The target is an MHD2 domain-containing protein from Sordariomycetes: MDEPLRVLRRNLDFLSRALSAASLRRVWYEALYRLQDTLWNGVLVRQSFTALGAAQFAHDAGALLALVDRYLPAGSSALEPLRQGLRLLNLPSSSSAPAAGAGPTTMTLKEAADRAFASNEEARRLLEELGLEALTPTNARQILERRVENSESIGW

The starting design is a 64-residue minibinder: MKKKFKVDDEVIKVIKQMAKELKEIAYLFLSYGNGDDDVEDEIEEIEESMDEAFDSFEEELEKD

The site is a mostly helical surface, where nonpolar target residues such as Leu8, Leu15, Trp28 and Phe57 lie among polar ones such as Asn11, Arg26, Arg46 and Asp60. The binder meets it with two helices and their connecting loop. Nothing here is measured: all structures and outcomes are computed. Each variant carries substitutions in the binder and is compared with the working design, the best so far.

Binder Ile25 rests on target Met1, Pro4 and Leu64, while binder Tyr32 contacts target Gly53, Gln56 and Phe57 and hydrogen-bonds to Asp60. Hypothetically, would I25L/Y32R make binding worse or better?

Worse, by prediction. Leu25 shifts to target Pro4 and Leu5, and Arg32 trades the tyrosine's partners for target Trp156. Losing the ring and its hydrogen bond is a likely cost, though either substitution could contribute.

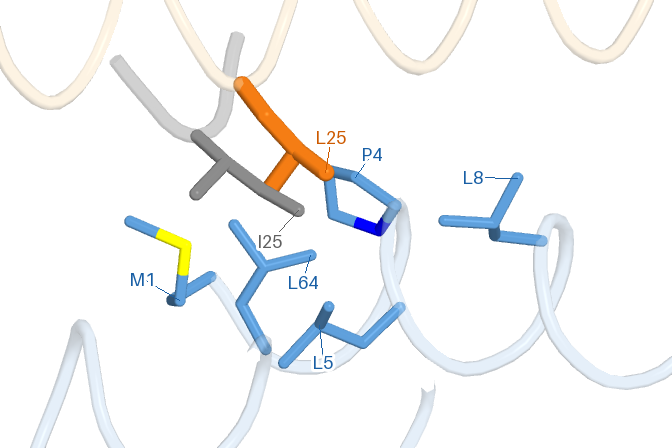
I25L near target Met1, Pro4, Leu5 and Leu64, with the old side chain gray, the new one orange and target residues blue. Each close-up shows one of several predicted models, with close polar atoms joined by dashes; the description keeps to bonds found in a majority of the models.

Binder Glu21 touches target Val7, Phe29 nestles among target Met1, Leu39, Phe57, Asp60 and Ala61, and Gly33 skims the target loop around Ser48. How does E21L/F29N/G33N alter recognition?

Predicted recognition worsens greatly, and the binder cannot be placed reliably. Replacing a well-surrounded aromatic ring with a small amide is a plausible cause, but it is not isolated here.

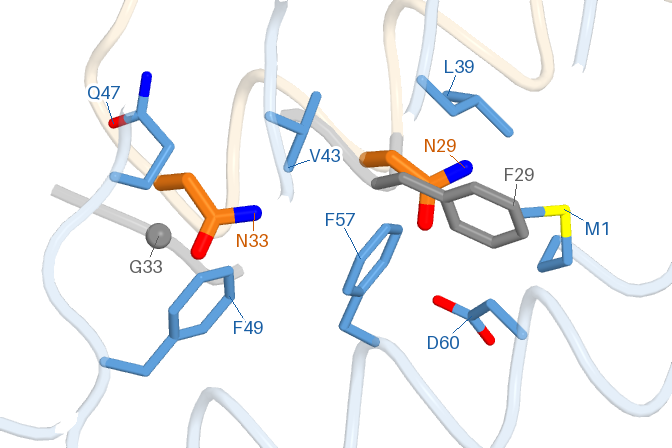
F29N and G33N with target Met1, Leu39, Gln47, Phe49 and Phe57.

Binder Ile15, in the first helix, lies against target Leu15 and Val27. Does I15L do anything to binding at all?

Yes, it strengthens predicted binding and enters the working design. Leucine keeps the same partners. Moving the branch away from the backbone may suit the helix better, but the contacts do not explain the gain.

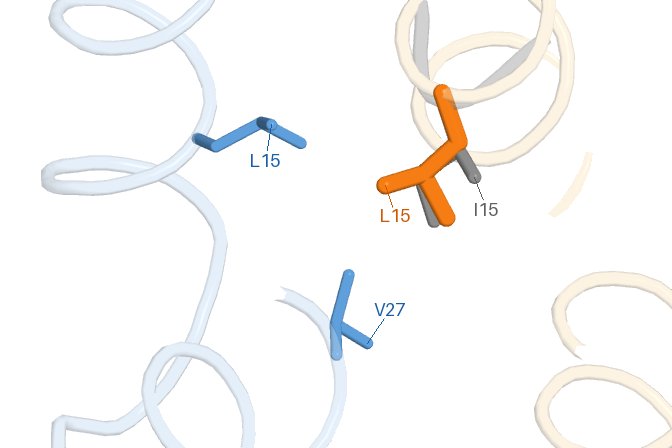
I15L beside target Leu15 and Val27.

Binder Gln17 grazes target Val7 and Asn11, Leu22 sits on target Leu8 and Trp28, and Ile25 meets target Met1, Pro4 and Leu64. Does Q17H/L22Q/I25M compromise binding?

Yes, modelled binding suffers badly. His17 and Met25 keep their predecessors' contacts, while Gln22 exchanges target Leu8 for Leu35. An amide probably sits poorly in this greasy patch, though the other substitutions may share the cost.

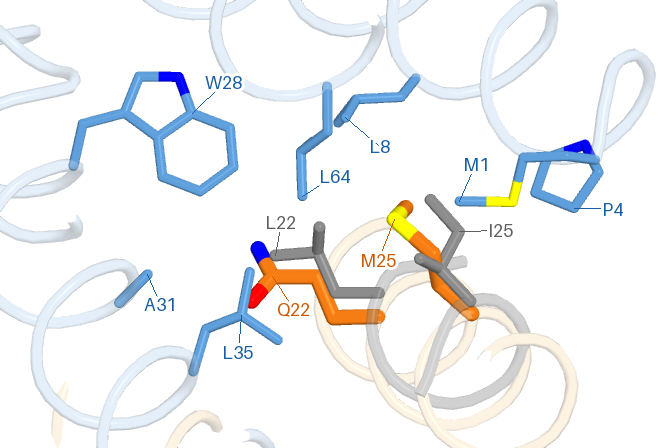
I25M and L22Q with target Pro4, Leu8, Trp28, Leu35 and Leu64.

Gly35, in the binder's loop, makes a backbone hydrogen bond to target Gln47. Does G35Y confer improved recognition?

No, computed recognition worsens. Tyr35 leans on Gln47 without that bond, and binder Leu30 loses target Val43 and Gln47. The loop may need glycine's backbone freedom.

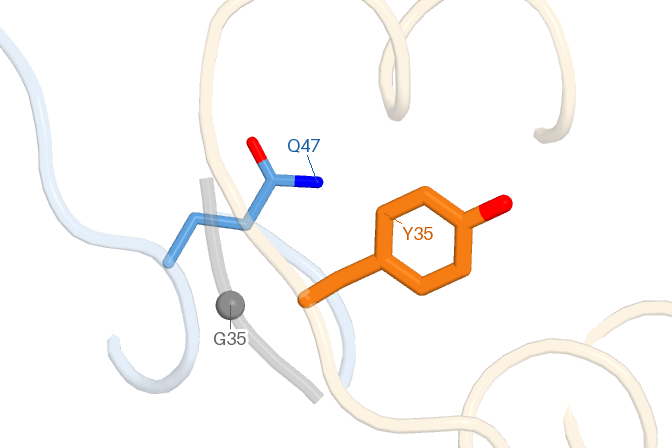
G35Y beside target Gln47.

Binder Gln17 grazes target Val7 and Asn11, Glu21 touches target Val7, and Val39 lies on target Gly42 and Arg46. Should Q17S/E21Q/V39K be considered a downgrade?

Yes, a predicted downgrade. Ser17 and Lys39 hydrogen-bond to target Asn11 and Gln47 respectively, and Gln21 adds target Leu8. However, binder Gly35 loses its bond to Gln47, and the first helix loses packing against target Leu19 and Val27, which may outweigh the gains.

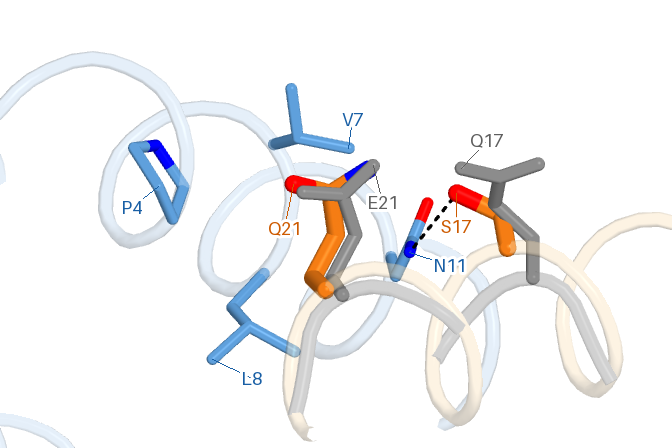
E21Q and Q17S near target Val7, Leu8 and Asn11.

In the binder's second helix, Phe57 touches target Val27 and Glu60 forms a salt bridge with target Arg26. Would F57L/E60D make binding worse or better?

Better, in the prediction, and both substitutions are carried forward. Leu57 contacts target Arg26 as well as Val27, binder Asp60 keeps the salt bridge, and binder Asp64 gains a backbone hydrogen bond with target Ala18. Smaller side chains may let this end settle closer.

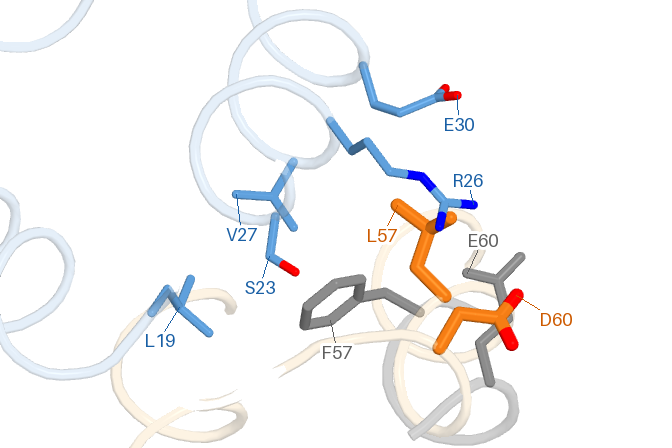
F57L and E60D near target Ser23, Arg26 and Val27.

Binder Tyr32 sets its ring against target Gly53, Gln56 and Phe57 and hydrogen-bonds to target Asp60. How does Y32F alter recognition?

Modelled recognition worsens sharply, leaving no trustworthy placement. Only the hydroxyl is removed, which suggests that its bond to the target's carboxylate is an anchor.

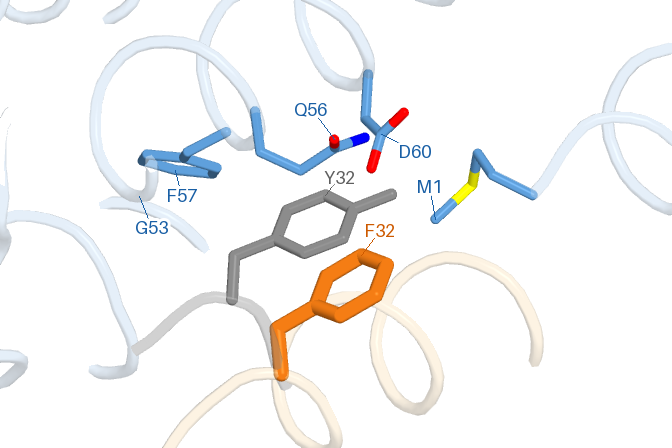
Y32F with target Gly53, Gln56, Phe57 and Asp60.

Binder Val14 fits against target Asn11, Phe14 and Leu15, and Leu30 against target Val43 and Gln47. Does V14F/L30F do anything to binding?

Yes, it greatly weakens predicted binding, and the arrangement of the complex becomes uncertain. One or both rings may be too bulky for the available space.

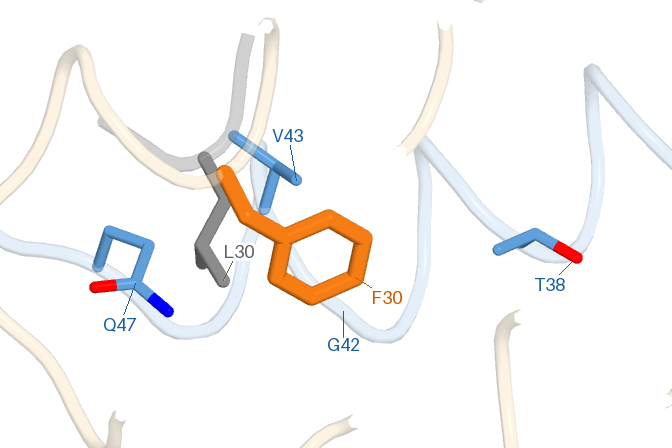
L30F near target Thr38, Gly42, Val43 and Gln47.

Binder Lys2 has no lasting target contact, Met18 touches target Leu8, Asn11, Leu12, Leu15 and Trp28, and Glu21 touches target Val7. Does K2R/M18D/E21Q compromise binding?

It doesn't; computed binding strengthens, and this becomes the working design. Asp18 retains target Leu8 and Trp28, both it and binder Gln17 hydrogen-bond to target Asn11, and Gln21 adds target Leu8. The new bonds may repay the usual cost of placing a charge beside nonpolar residues, but no single substitution can be credited.

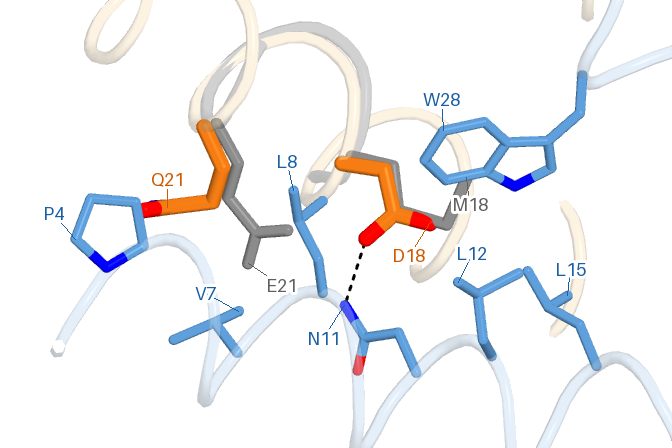
M18D and E21Q with target Val7, Leu8, Asn11 and Trp28.

Binder Gln17 now bonds to target Asn11, and binder Asp60 pairs with target Arg26. Does Q17S/D60E improve recognition?

No, predicted recognition is far worse. Ser17 preserves a bond to Asn11, but Glu60 only brushes Arg26, and binder Leu61 loses target Ser23. That end may loosen, although glutamate makes the salt bridge in the starting design, so length alone is no explanation.

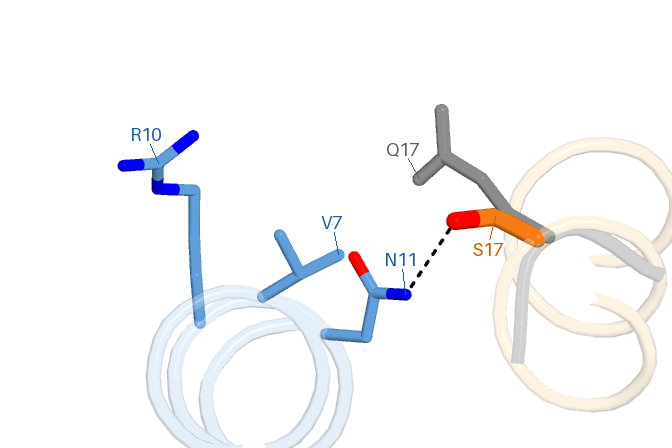
Q17S near target Val7, Arg10 and Asn11.

Binder Leu22 sits on target Leu8 and Trp28, while Asp38 scarcely reaches target Arg46. We would like to know: is L22F/D38T a downgrade?

No, it is predicted to be a lateral move, and the working design stays. Phe22 adds target Ala31, Leu32 and Leu35, but binder Asp18, Ile25 and Met50 lose target Trp28, Leu64 and Leu35 respectively. Gains and losses appear to cancel.

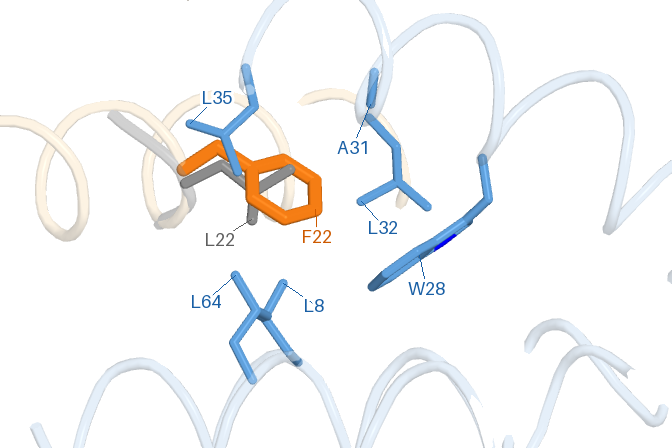
L22F among target Leu8, Trp28, Ala31, Leu32 and Leu35.

Binder Val39 rests on target Gly42, and Ala53 lightly touches target Glu30 and Arg34. Would V39K/A53G make binding worse or better?

Much worse, as modelled. Lys39 brings a positive charge close to target Arg46, while Gly53 only skims target Arg26 and Val27. Repulsion and glycine's tendency to destabilise helices could both contribute.

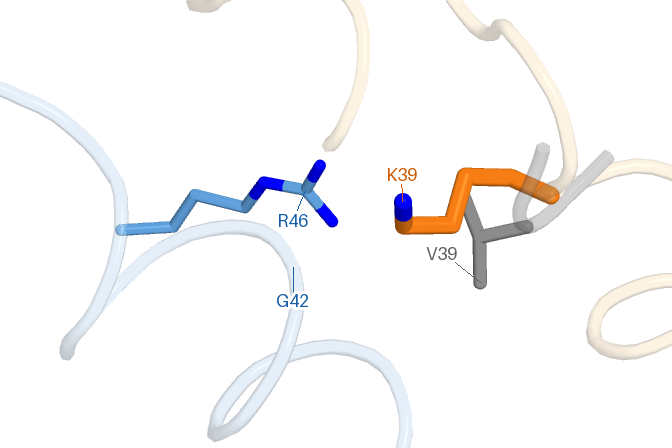
V39K near target Gly42 and Arg46, with the old binder laid onto the new pose.

Binder Val11 contacts target Leu19, while Glu52 has no regular partner on the target. How does V11A/E52Q alter recognition?

Predicted recognition falls steeply. Ala11 hardly reaches target Phe14, Leu15 and Leu19, and Gln52 remains unengaged. Lost nonpolar packing at position 11 is the likelier cause, though it is not tested alone.

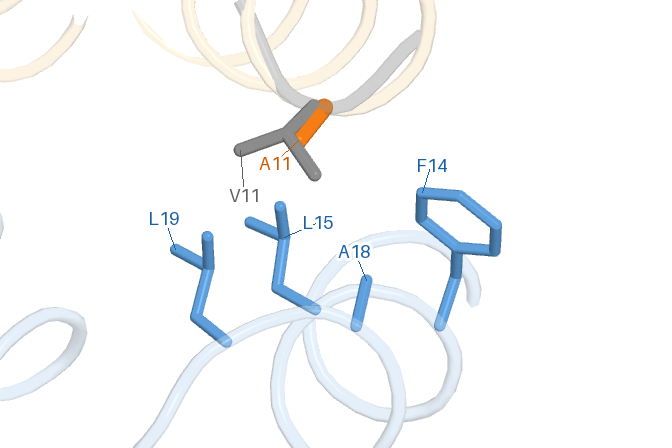
V11A near target Phe14, Leu15 and Leu19.

Binder Leu30 lies against target Val43 and Gln47, and Ser49 hydrogen-bonds to target Arg34. Does L30N/S49D compromise binding?

Yes, expected binding is severely compromised. Asn30 keeps Val43 and hydrogen-bonds to Gln47, while Asp49 only grazes Arg34 despite their opposite charges. A less hydrophobic position 30 and the missing serine bond may both matter.

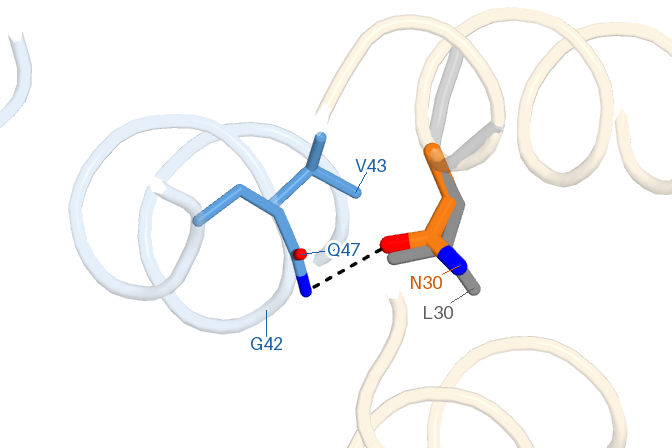
L30N beside target Gly42, Val43 and Gln47.

Binder Val14 meets target Asn11, Phe14 and Leu15, Ala19 has no persistent target contact, and Leu28 touches target Met1. Does V14T/A19Y/L28T confer improved recognition?

No, computed recognition worsens greatly. Both threonines keep the old partners, and Tyr19 reaches target Val27 and Ala31, bonding to the backbone of Val27. Binder Met50 and Phe54 lose target Arg34 and Ala31, so the tyrosine may crowd the second helix. The threonines' polarity could also cost something.

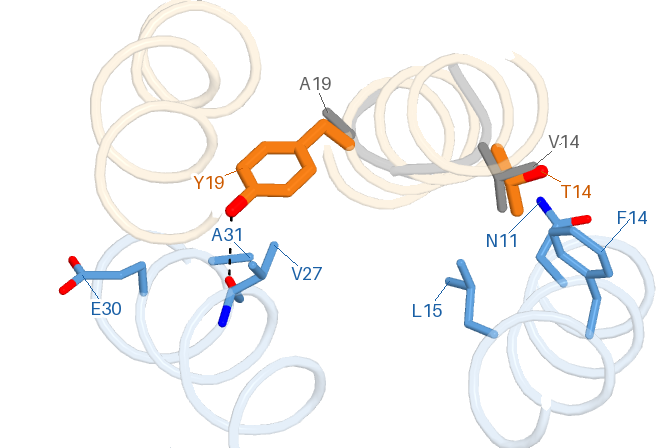
V14T and A19Y with target Asn11, Phe14, Leu15, Val27 and Ala31.

Binder Leu22 still rests on target Leu8 and Trp28. Does L22F alone improve recognition?

No; predicted recognition is about the same, so leucine stays. The ring adds target Ala31 and Leu35, while binder Asp18 and Ile25 again lose target Trp28 and Leu64. It seems to fit at its neighbours' expense.

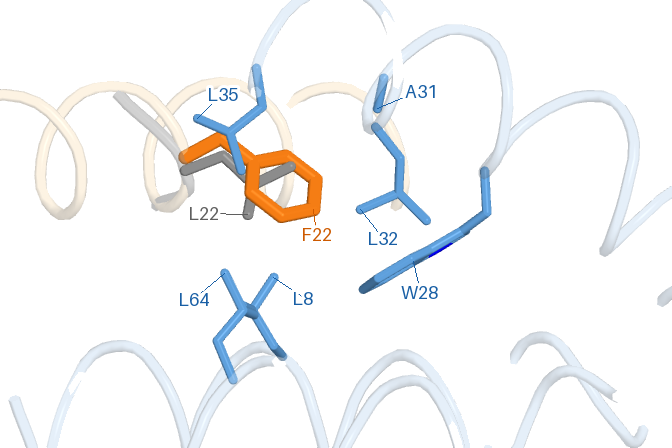
L22F with target Leu8, Trp28, Ala31, Leu35 and Leu64.

Binder Phe29 is surrounded by target Met1, Leu39, Phe57, Asp60 and Ala61. Should F29I be considered a downgrade?

Yes, a large predicted downgrade. Ile29 retains only target Leu39 and Phe57. Hydrophobicity alone appears insufficient without the ring's reach and flat shape.

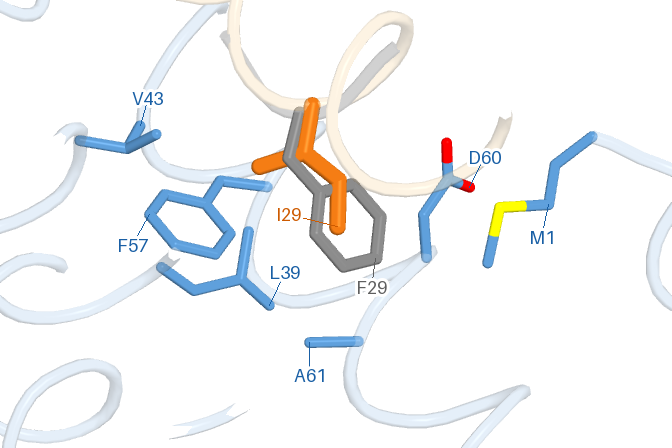
F29I among target Met1, Leu39, Phe57, Asp60 and Ala61.

Binder Val39 sits against target Gly42. Hypothetically, would V39K alone make binding worse or better?

Far worse, by prediction. Lys39 merely brushes target Asn41 and Gly42, binder Leu30 loses target Gln47, and binder Tyr32 loses target Gly53 and Gln56. A new salt bridge from binder Glu45 to target Arg34 does not compensate. Lysine sits differently in each variant carrying it, so the shared problem may be the loss of valine's compact fit.

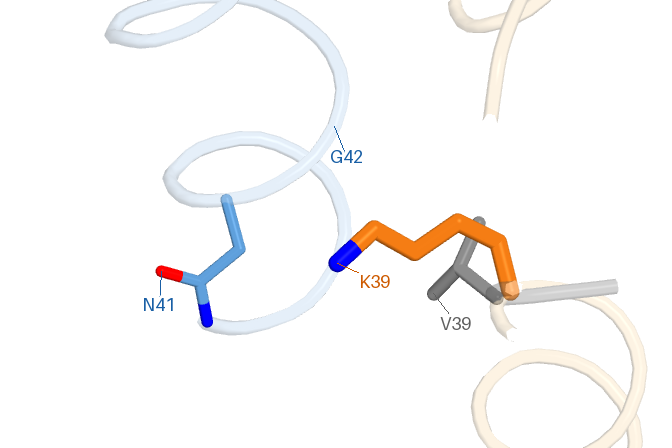
V39K near target Asn41 and Gly42, with the old binder laid onto the new pose.

The best design carries K2R/I15L/M18D/E21Q/F57L/E60D, has a confidently modelled interface, and is predicted to bind far better than the start: MRKKFKVDDEVIKVLKQDAKQLKEIAYLFLSYGNGDDDVEDEIEEIEESMDEAFDSLEEDLEKD

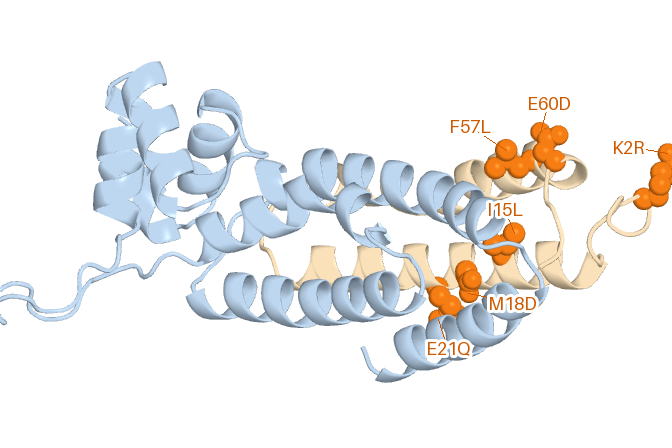
The final complex, with the target pale blue, the binder pale orange and side chains that differ from the start as orange spheres.

Against this target, the predictions favor two aromatic anchors on the binder: Phe29 against target Leu39 and Phe57, and Tyr32 with its hydroxyl available to target Asp60. They also favor a flexible Gly35 and a compact Val39. Evidence from combined substitutions supports valines at binder positions 11 and 14 and leucine at 30. Leucine is preferred to isoleucine at 15, while 22 accepts leucine or phenylalanine.

Around this nonpolar core, the predictions favor binder Gln17 and Asp18 bonding to target Asn11, with Gln21 alongside, and binder Leu57 and Asp60 meeting target Arg26, although these gains come only in combinations. They argue against shrinking the anchors, putting lysine at 39 and, less certainly, placing amides at 22 or 30. An extra contact or hydrogen bond is no promise of improvement when existing ones are displaced to make it.